Nanobody substitutions against an acylphosphatase from Patescibacteria group

The target is an acylphosphatase from Patescibacteria group, and the binder is a nanobody. Residues are numbered sequentially along each chain.

Target sequence: MLKHINIKIYGNVQGVGFRQAIKAKADSLNITGYTRNIPNGSVYVESEGEEGNLNKLVEWCNDGPETAEVDSVKVEDGQIKEFDDFKAL

Starting nanobody, the first baseline: QVQLQESGGGLVQAGGSLRLSCTVSGRDFRSNPVGWFRQAAGKGREFVAAMYWIVDLKYHTDSVKGRFTISKDSAKNTMYLQMNSLKPEDTAVYYCAHIVNVRSRTEPSGVDNWGQGTQVTVSS

Predicted structure:
């Protein structure tokens, strides 16, 4: 079953390659959606995919790439948007 | 703010089972993990288990792995800690916790709000 989640990542998470790392992880998990930087310093993700793979994406986001310092990862439900691929914006 | 209320503690013999409940309320409480810490007499609070509401992502400390299982009922805004094969060293006050810092999720400093605690006593 296709599921949609929104992920908000806080910490020292911008300017550290996080969005490209998220895209790589999402592609490996057949997850579609996008990621972008938010002006408040956080990284935002909308992601759609199989529930087990979304769990793996959230688990990975708790650590992030080695260059990041992740403080908080918030997760919310969202409506299905049927993204075609995963984009780092 | 997020409020947490524990229940289900009590006295049980070694080898027995208990299920703790944590009912959670407040603004946006589902976006962060909720977990369990415990505090034995004379010790600090130590991490036991935690889980997200929206995804099926669970963490257990090594000493309880295989014996304790965290689970949720989102319709009731409740997380559970099923404790099996209890040992006297599991005796502690168990606290439900709203975890806001995932780098420190095993540390009390990663928690912004606690329940009042429920006593679990495991006798020989």

Every structure and every outcome described here is computed by a prediction model; nothing has been measured in the laboratory.

1. Can a polar side chain of similar size replace a greasy one in the second binding loop, CDR2? The first candidate carries a single substitution, Val55Thr. Result: predicted affinity is lower, so the baseline stays as it is. In the baseline, the binder's Val55 rests against Val58 on a target helix, one greasy side chain against another. Thr55 is left with only loose contacts to the target's Ile5, Asn55, Val58 and Val75. A likely reason is polarity: threonine is about as large as valine, but its hydroxyl suits a greasy neighbor less well.

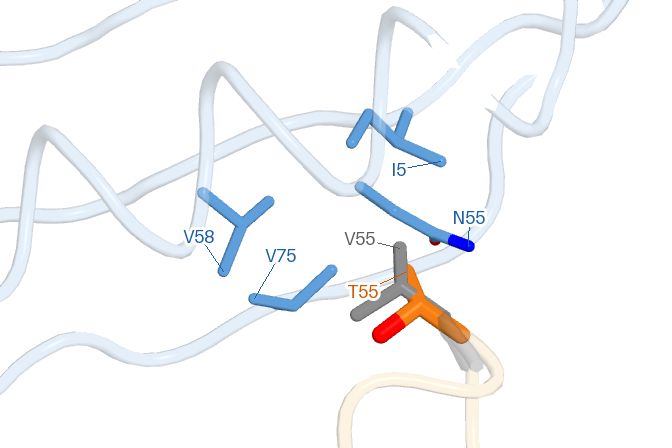
Close-up of Val55Thr, with the old side chain in gray, the new one in orange and target residues Ile5, Asn55, Val58 and Val75 in blue. The close-ups each come from a single predicted structure, whose polar contacts are dashed; the text goes by what most predictions agree on, which may be fewer bonds.

2. What happens when CDR1 gains a rigid residue and CDR2 loses a side chain? This candidate combines Ser31Pro in CDR1 with Leu57Gly in CDR2. Result: predicted binding is greatly reduced, and the baseline is kept. Pro31 still sits on the target's Lys74, adds contact with Glu76 and keeps the backbone-to-backbone hydrogen bond with Val75. The visible loss is at position 57, where Leu57 lies against Val58 and Glu59 of the target but Gly57 only grazes Asn55 and Glu59. Glycine has no side chain to fill that space, which may contribute, though the pair was not separated.

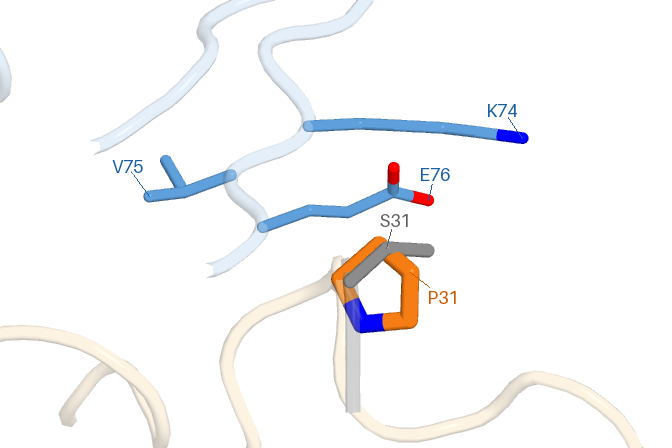
Close-up of Ser31Pro beside target residues Lys74, Val75 and Glu76.

3. Could a smaller residue and two aromatic ones suit the same two loops? The substitutions are Ser31Ala and Asn32Tyr in CDR1, and Leu57Phe in CDR2. Result: predicted affinity is higher, and this candidate becomes the baseline. Ala31 keeps its predecessor's contact with the target's Lys74 and its backbone hydrogen bond with Val75. Where Asn32 touches only Lys74, Tyr32 covers both Val73 and Lys74. Phe57 shifts from Val58 and Glu59 to Glu59 and Asn62. The binder's unchanged Asp28 also forms a salt bridge with Lys74, while Asn101 lets go of Asp71. The larger aromatic surfaces may help, but the three changes arrive together and none can claim the gain alone.

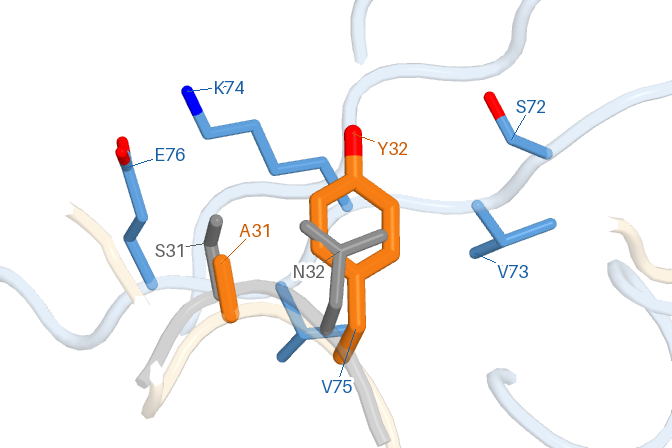
Close-up of Ser31Ala and Asn32Tyr with target residues Ser72, Lys74 and their neighbors Val73, Val75 and Glu76.

4. Does the interface accept a bulky ring in CDR1 while CDR3 gives up two positive charges? The candidate carries Ala31Trp, Arg103Phe and Arg105Ser. Result: predicted binding is far weaker, and the baseline remains. The model settles on no dependable pose, so there are no new contacts to read. In the baseline, Ala31 sits close to the target's Lys74, and Arg103 pairs with Asp71 in a salt bridge while its side chain hydrogen-bonds to the backbone of Val70. Arg105 makes only slight contact with Asn62. Losing the positive charge opposite Asp71 is a plausible contributor, but the three substitutions cannot be told apart.

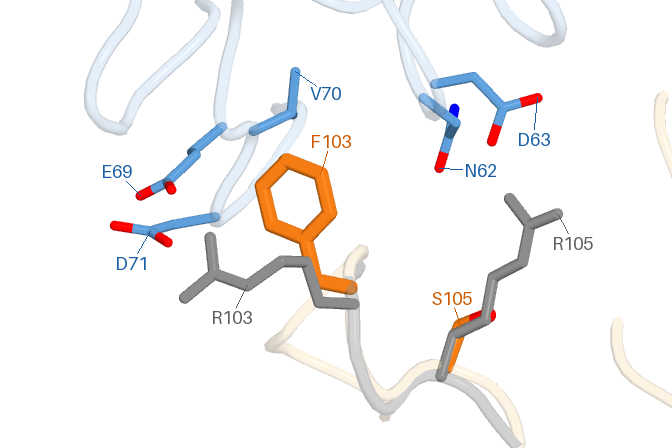
Close-up of Arg103Phe and Arg105Ser, with the variant laid onto the earlier design's pose near target residues Asn62, Asp63, Glu69, Val70 and Asp71.

5. Can a greasy CDR2 residue be exchanged for an acidic one? Here the only substitution is Ile54Asp. Result: predicted affinity is far lower, and the baseline does not change. Ile54 lies along a target strand, touching Val75, Glu76 and Asp77, and its backbone hydrogen-bonds to Lys3. With Asp54 the model finds no dependable pose. The probable reason is charge: aspartate would bring a negative group toward Glu76 and Asp77, which are already negative, and would also give up the greasy contact with Val75.

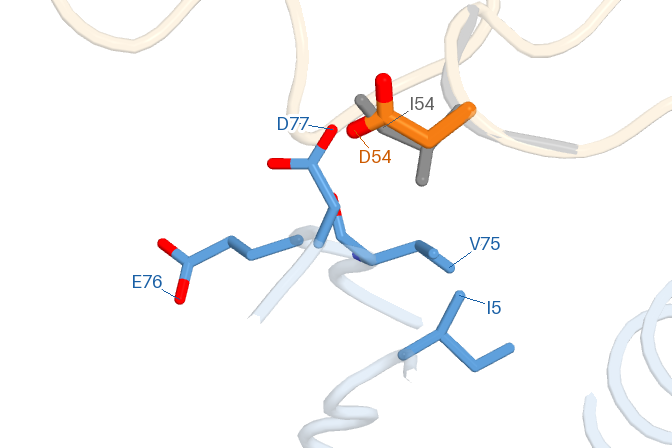
Close-up of Ile54Asp, with the variant laid onto the earlier design's pose near target residues Ile5, Val75, Glu76 and Asp77.

6. Will a smaller, more polar ring do the work of phenylalanine in CDR2? The candidate is Phe57His. Result: predicted binding drops sharply, so Phe57 stays in the baseline. The binder's Phe57 reaches both Glu59 and Asn62 on the target helix, whereas His57 keeps only the contact with Glu59. Histidine is aromatic too, so a ring by itself seems not to be enough; its smaller, more polar surface may cover this patch less well.

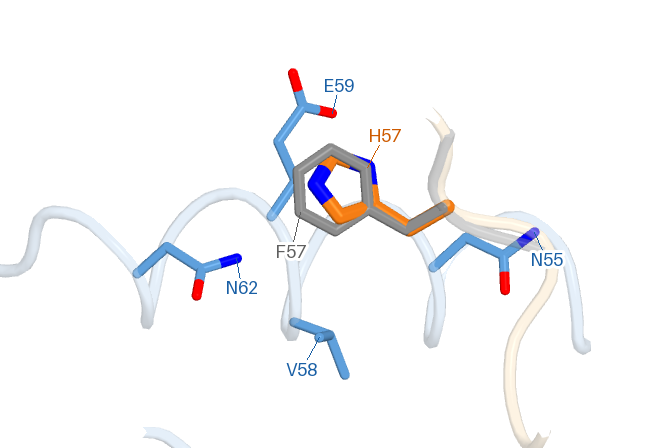
Close-up of Phe57His near target residues Asn55, Val58, Glu59 and Asn62.

7. Can a long, positively charged chain stand in for a tyrosine in the middle of CDR2? This candidate has one substitution, Tyr52Arg. Result: predicted affinity is much lower, and the baseline keeps Tyr52. That tyrosine touches the target's Val58 and Val75, and its side chain hydrogen-bonds to Asn62 and to the backbone of Val73. The model gives no dependable pose for Arg52, so the contacts show what is at stake but not why the change fares so badly.

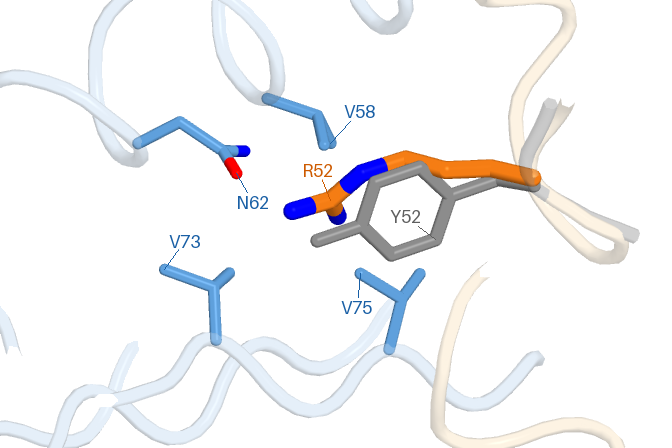
Close-up of Tyr52Arg, with the variant laid onto the earlier design's pose near target residues Val58, Asn62, Val73 and Val75.

8. What if an acidic CDR1 residue grows longer and a greasy CDR3 residue becomes charged? The substitutions are Asp28Glu and Val102Arg. Result: predicted binding is greatly reduced, and neither change is carried forward. Glu28 keeps the salt bridge with the target's Lys74 but not the close packing. Arg102 gains a salt bridge with Asp63 and a side-chain hydrogen bond to the backbone of Asn62, but loses Val102's contacts with Val70 and Val73. Its neighbor Arg103 now pairs with Glu69 and no longer hydrogen-bonds to Val70. On paper the candidate gains charge pairs, so the contacts do not readily explain the size of the fall.

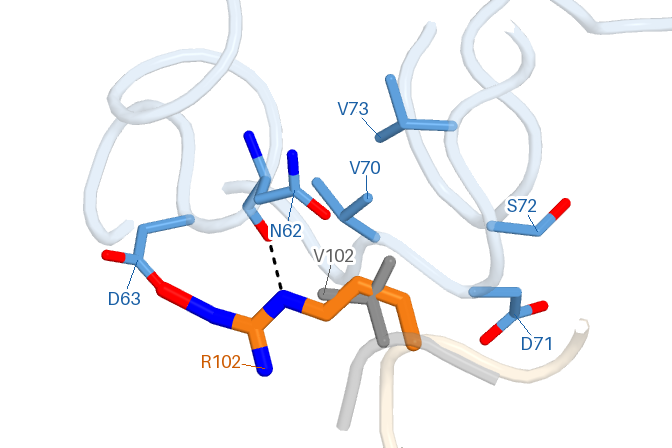
Close-up of Val102Arg near target residues Asn62, Asp63, Val70, Asp71, Ser72 and Val73.

9. Is a still larger ring welcome at position 57? Phe57Trp in CDR2 is tried together with Arg105Lys in CDR3. Result: predicted affinity is far lower, leaving the baseline in place. Trp57 holds on to the target's Glu59 but not to Asn62. Lys105 has no steady contact, although Arg105 had little to lose. Elsewhere, Asp28 loses its packing against Lys74, Val55 its contact with Asn55, and Val102 its contact with Val70. Tryptophan's extra bulk may fit poorly here, but the pairing leaves that open.

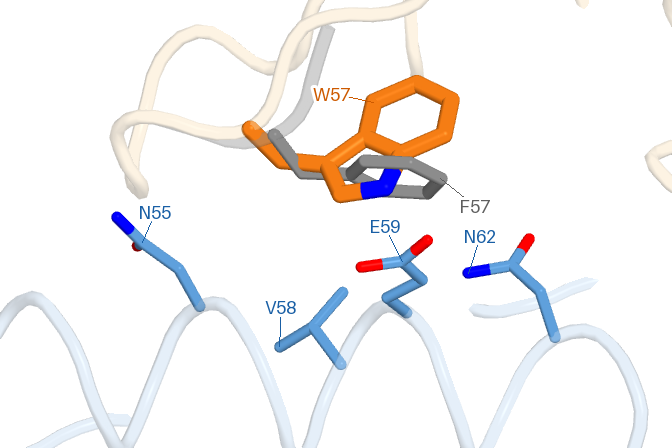
Close-up of Phe57Trp near target residues Asn55, Val58, Glu59 and Asn62.

10. How do three changes across CDR1 and CDR2 fare together: Asp28Thr, Ile54Leu and Phe57Asn? Result: predicted binding is much weaker, and the baseline stands. Leu54 reproduces every contact of Ile54, including the backbone hydrogen bond to the target's Lys3. Thr28 has no steady contact, so the salt bridge with Lys74 is gone. Asn57 turns to Asn55, where its side chain hydrogen-bonds to the backbone, and leaves Glu59 and Asn62. The losses at 28 and 57 are the likelier causes, since threonine carries no charge and asparagine no ring, but their shares are unknown.

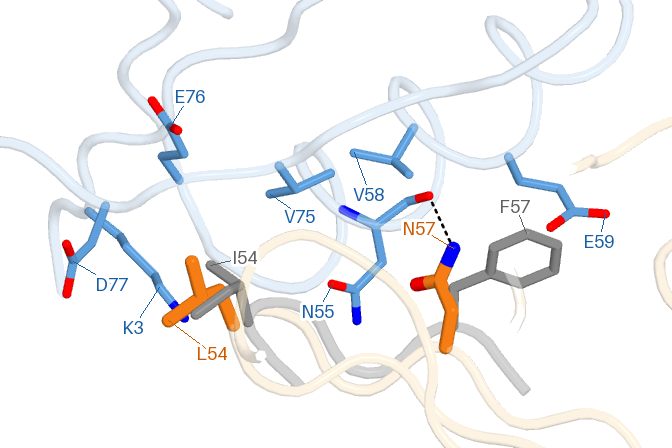
Close-up of Ile54Leu and Phe57Asn near target residues Lys3, Asn55, Val58, Glu59, Val75, Glu76 and Asp77.

11. Does a small hydroxyl in CDR1, paired with a stiffer residue in CDR3, change the picture? The candidate carries Ala31Ser and Val100Pro. Result: predicted affinity is higher, and both substitutions enter the baseline. Ser31 keeps Ala31's contact with the target's Lys74 and its backbone hydrogen bond with Val75, then adds a second hydrogen bond from its side chain to the backbone of Val75. Pro100, like Val100, makes only light contact with the target, around Asp71, Ser72 and now Val73. The added hydrogen bond is a reasonable explanation, but proline's share cannot be ruled out.

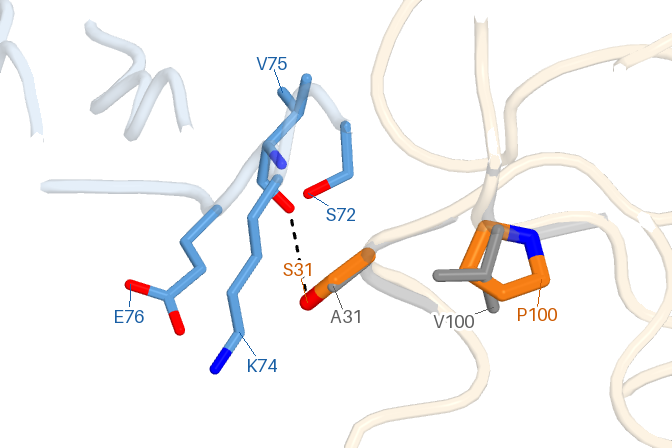
Close-up of Ala31Ser and Val100Pro near target residues Ser72, Lys74, Val75 and Glu76.

12. Would a larger, greasy side chain serve better at that CDR1 position? The single substitution is Ser31Leu. Result: predicted binding falls steeply, and Ser31 is retained. Leu31 touches the target's Lys74 and Glu76 and keeps the backbone hydrogen bond with Val75, but it cannot make serine's side-chain hydrogen bond. The binder's Asp28 also loses its salt bridge and packing with Lys74. Alanine lacks the hydroxyl as well and was part of an improved candidate, so leucine's size, perhaps by disturbing Asp28, is the more likely problem.

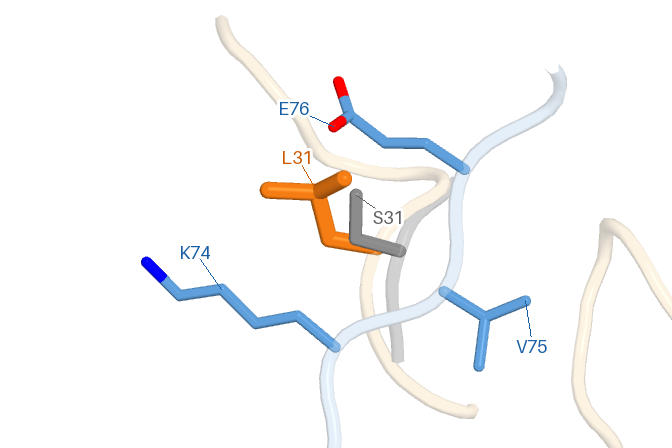
Close-up of Ser31Leu near target residues Lys74, Val75 and Glu76.

13. Can a short polar residue replace Tyr52 if position 31 returns to alanine? This candidate combines Ser31Ala and Tyr52Asn. Result: predicted affinity is much lower, and the baseline is unchanged. Ala31 loses only the side-chain hydrogen bond to the target's Val75. Asn52 loses everything Tyr52 had: the contacts with Val58 and Val75 and the hydrogen bonds to Asn62 and to the backbone of Val73. Phe57 also leaves Asn62, and Val102 leaves Val70. Asparagine is probably too short to replace tyrosine's contacts, though the two changes were made together.

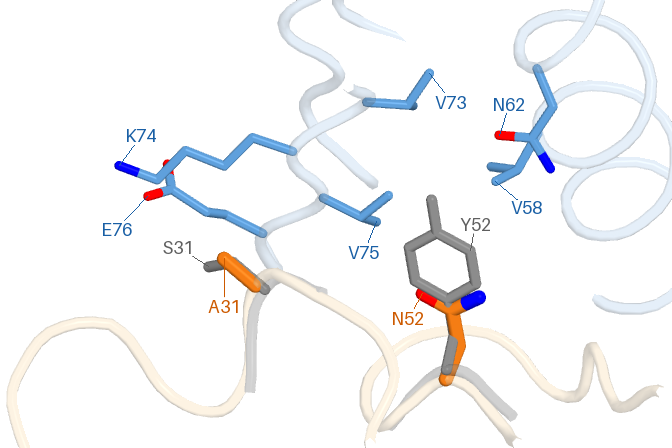
Close-up of Ser31Ala and Tyr52Asn near target residues Val58, Asn62, Val73, Lys74, Val75 and Glu76.

14. Does it matter which positively charged residue sits at the edge of CDR3? The candidate is Arg105Lys alone. Result: predicted binding is essentially unchanged, and the baseline keeps Arg105. Both side chains only skim the target's Asn62, and both are positive, which fits the flat outcome. Arg103 does lose its side-chain hydrogen bond to the backbone of Val70, with no visible effect on the prediction.

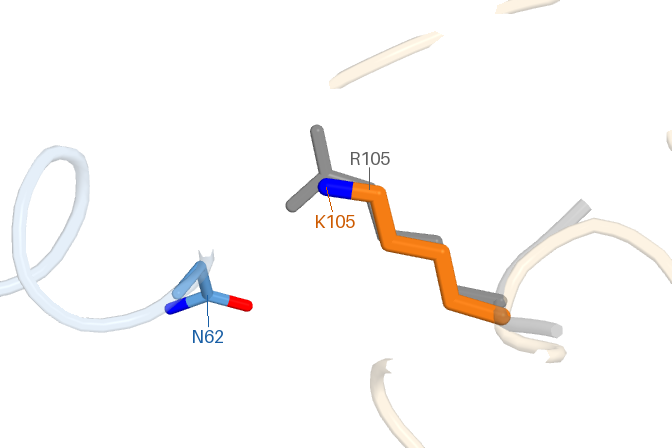
Close-up of Arg105Lys near target residue Asn62.

15. Does Tyr52Arg behave the same way now that the baseline has Ser31 and Pro100? It is the only substitution here. Result: predicted affinity is higher this time, and Arg52 joins the baseline. Arg52 stays against the target's Val58 and its side chain still hydrogen-bonds to the backbone of Val73, while tyrosine's contacts with Val75 and Asn62 disappear. Nearby, the backbone of Phe57 gains a hydrogen bond to Asn55, and its side chain leaves Asn62. The tally of contacts does not explain the gain, or why the same change did so poorly before; the outcome evidently depends on the surrounding sequence.

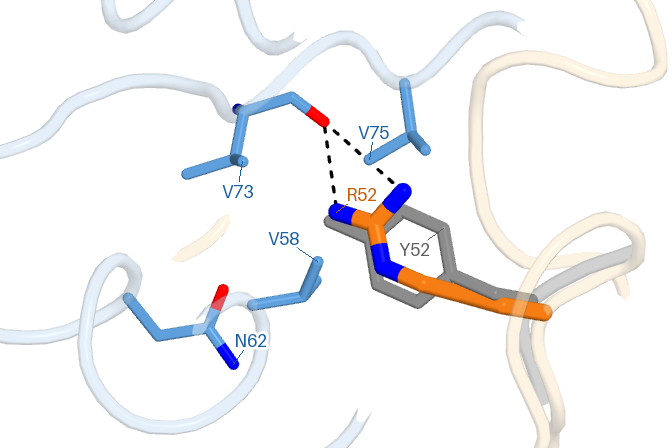
Close-up of Tyr52Arg near target residues Val58, Asn62, Val73 and Val75.

16. What if position 52 turns negative while two neighbors at the interface change as well? The substitutions are Arg52Glu and Val55Leu in CDR2, and Arg103Val in CDR3. Result: predicted binding is greatly reduced, and none of the three is kept. The nanobody moves to a different part of the target: Glu52 pairs with Arg36, Leu55 lies near Tyr34, Lys87 and Leu89, and Val103 meets Lys8, Ile38 and Tyr44. The original site loses Arg103's salt bridge with Asp71, which may help to dislodge the binder, but no single substitution can be blamed.

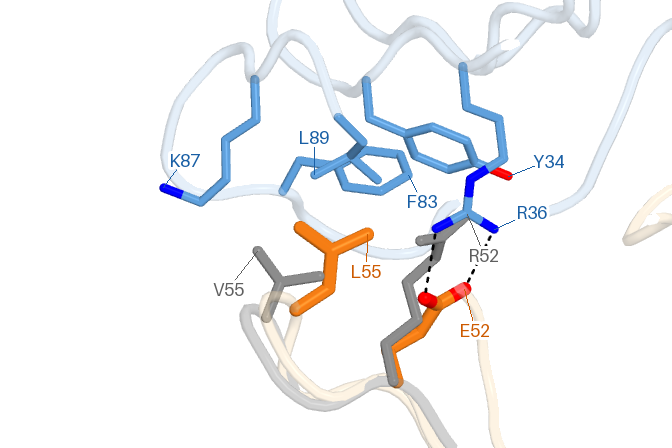
Close-up of Val55Leu and Arg52Glu, with the old binder laid onto the new pose near target residues Tyr34, Arg36, Phe83, Lys87 and Leu89.

17. Do Tyr32Asn and Pro33Met in CDR1 sit well with Arg52Tyr in CDR2? Result: predicted affinity is far lower, and the baseline holds. Tyr52 recovers its full earlier set of contacts with the target's Val58, Val75, Asn62 and Val73. Asn32, however, only brushes Ser72, Val73 and Lys74, where Tyr32 sits firmly on the last two. Met33 adds a faint touch on Asn62, and Asp28 loses its salt bridge with Lys74. The smaller, non-aromatic Asn32 may weaken the CDR1 side, but the three changes remain entangled.

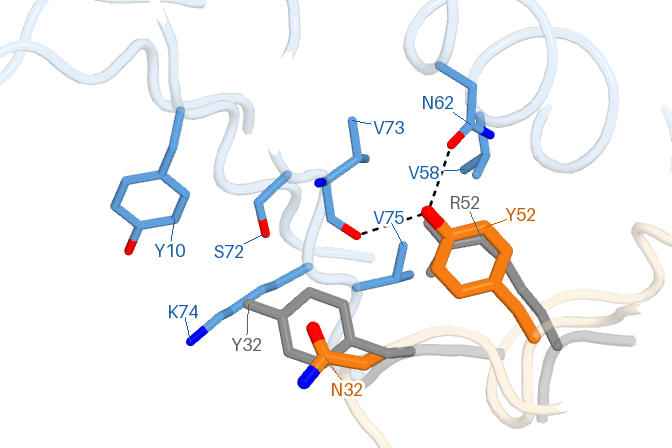
Close-up of Arg52Tyr and Tyr32Asn near target residues Tyr10, Val58, Asn62, Ser72, Val73, Lys74 and Val75.

The overall best is therefore the candidate from paragraph 15. It differs from the starting nanobody by Asn32Tyr, Tyr52Arg, Leu57Phe and Val100Pro, with Ser31 back to its original identity, and its predicted affinity is far higher than the start's.

Best nanobody: QVQLQESGGGLVQAGGSLRLSCTVSGRDFRSYPVGWFRQAAGKGREFVAAMRWIVDFKYHTDSVKGRFTISKDSAKNTMYLQMNSLKPEDTAVYYCAHIPNVRSRTEPSGVDNWGQGTQVTVSS

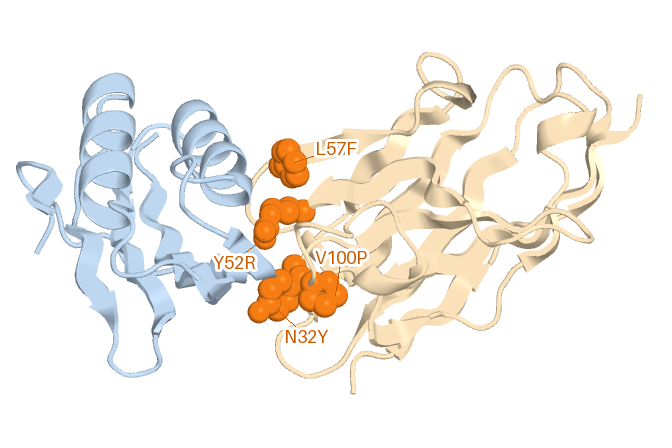
The whole complex, with the target in pale blue, the binder in pale orange and the side chains that differ from the start shown as orange spheres.

What this target wants from a binder

The predictions favor a CDR1 that stays small at position 31 and is aromatic at 32. Serine and alanine at 31 both appear in improved candidates, while leucine alone is strongly unfavorable. Tyr32 covers the target's Val73 and Lys74. Asp28 supplies a negative charge for Lys74 and looks worth keeping, although its replacements were only tested alongside other changes.

In CDR2, the predictions favor greasy side chains at 54 and 55, facing Val75 and Val58 of the target. An acidic residue at 54, beside Glu76 and Asp77, is best avoided, and even the mild change to threonine at 55 costs predicted affinity. Phenylalanine is the best residue seen at 57: histidine alone is much worse, and glycine, asparagine and tryptophan all appear in poor combinations. Position 52 favors arginine in the best design, but that preference depends on context, so it deserves retesting whenever its surroundings change.

In CDR3, the predictions favor Val102 against the strand around Asp71 and a positive Arg103 to pair with that aspartate, though both lessons rest on combined changes. Position 105 tolerates either arginine or lysine. Pro100 comes with an improved candidate, but its own contribution is unresolved. Across the whole interface, extra contacts or charge pairs alone do not guarantee a better prediction.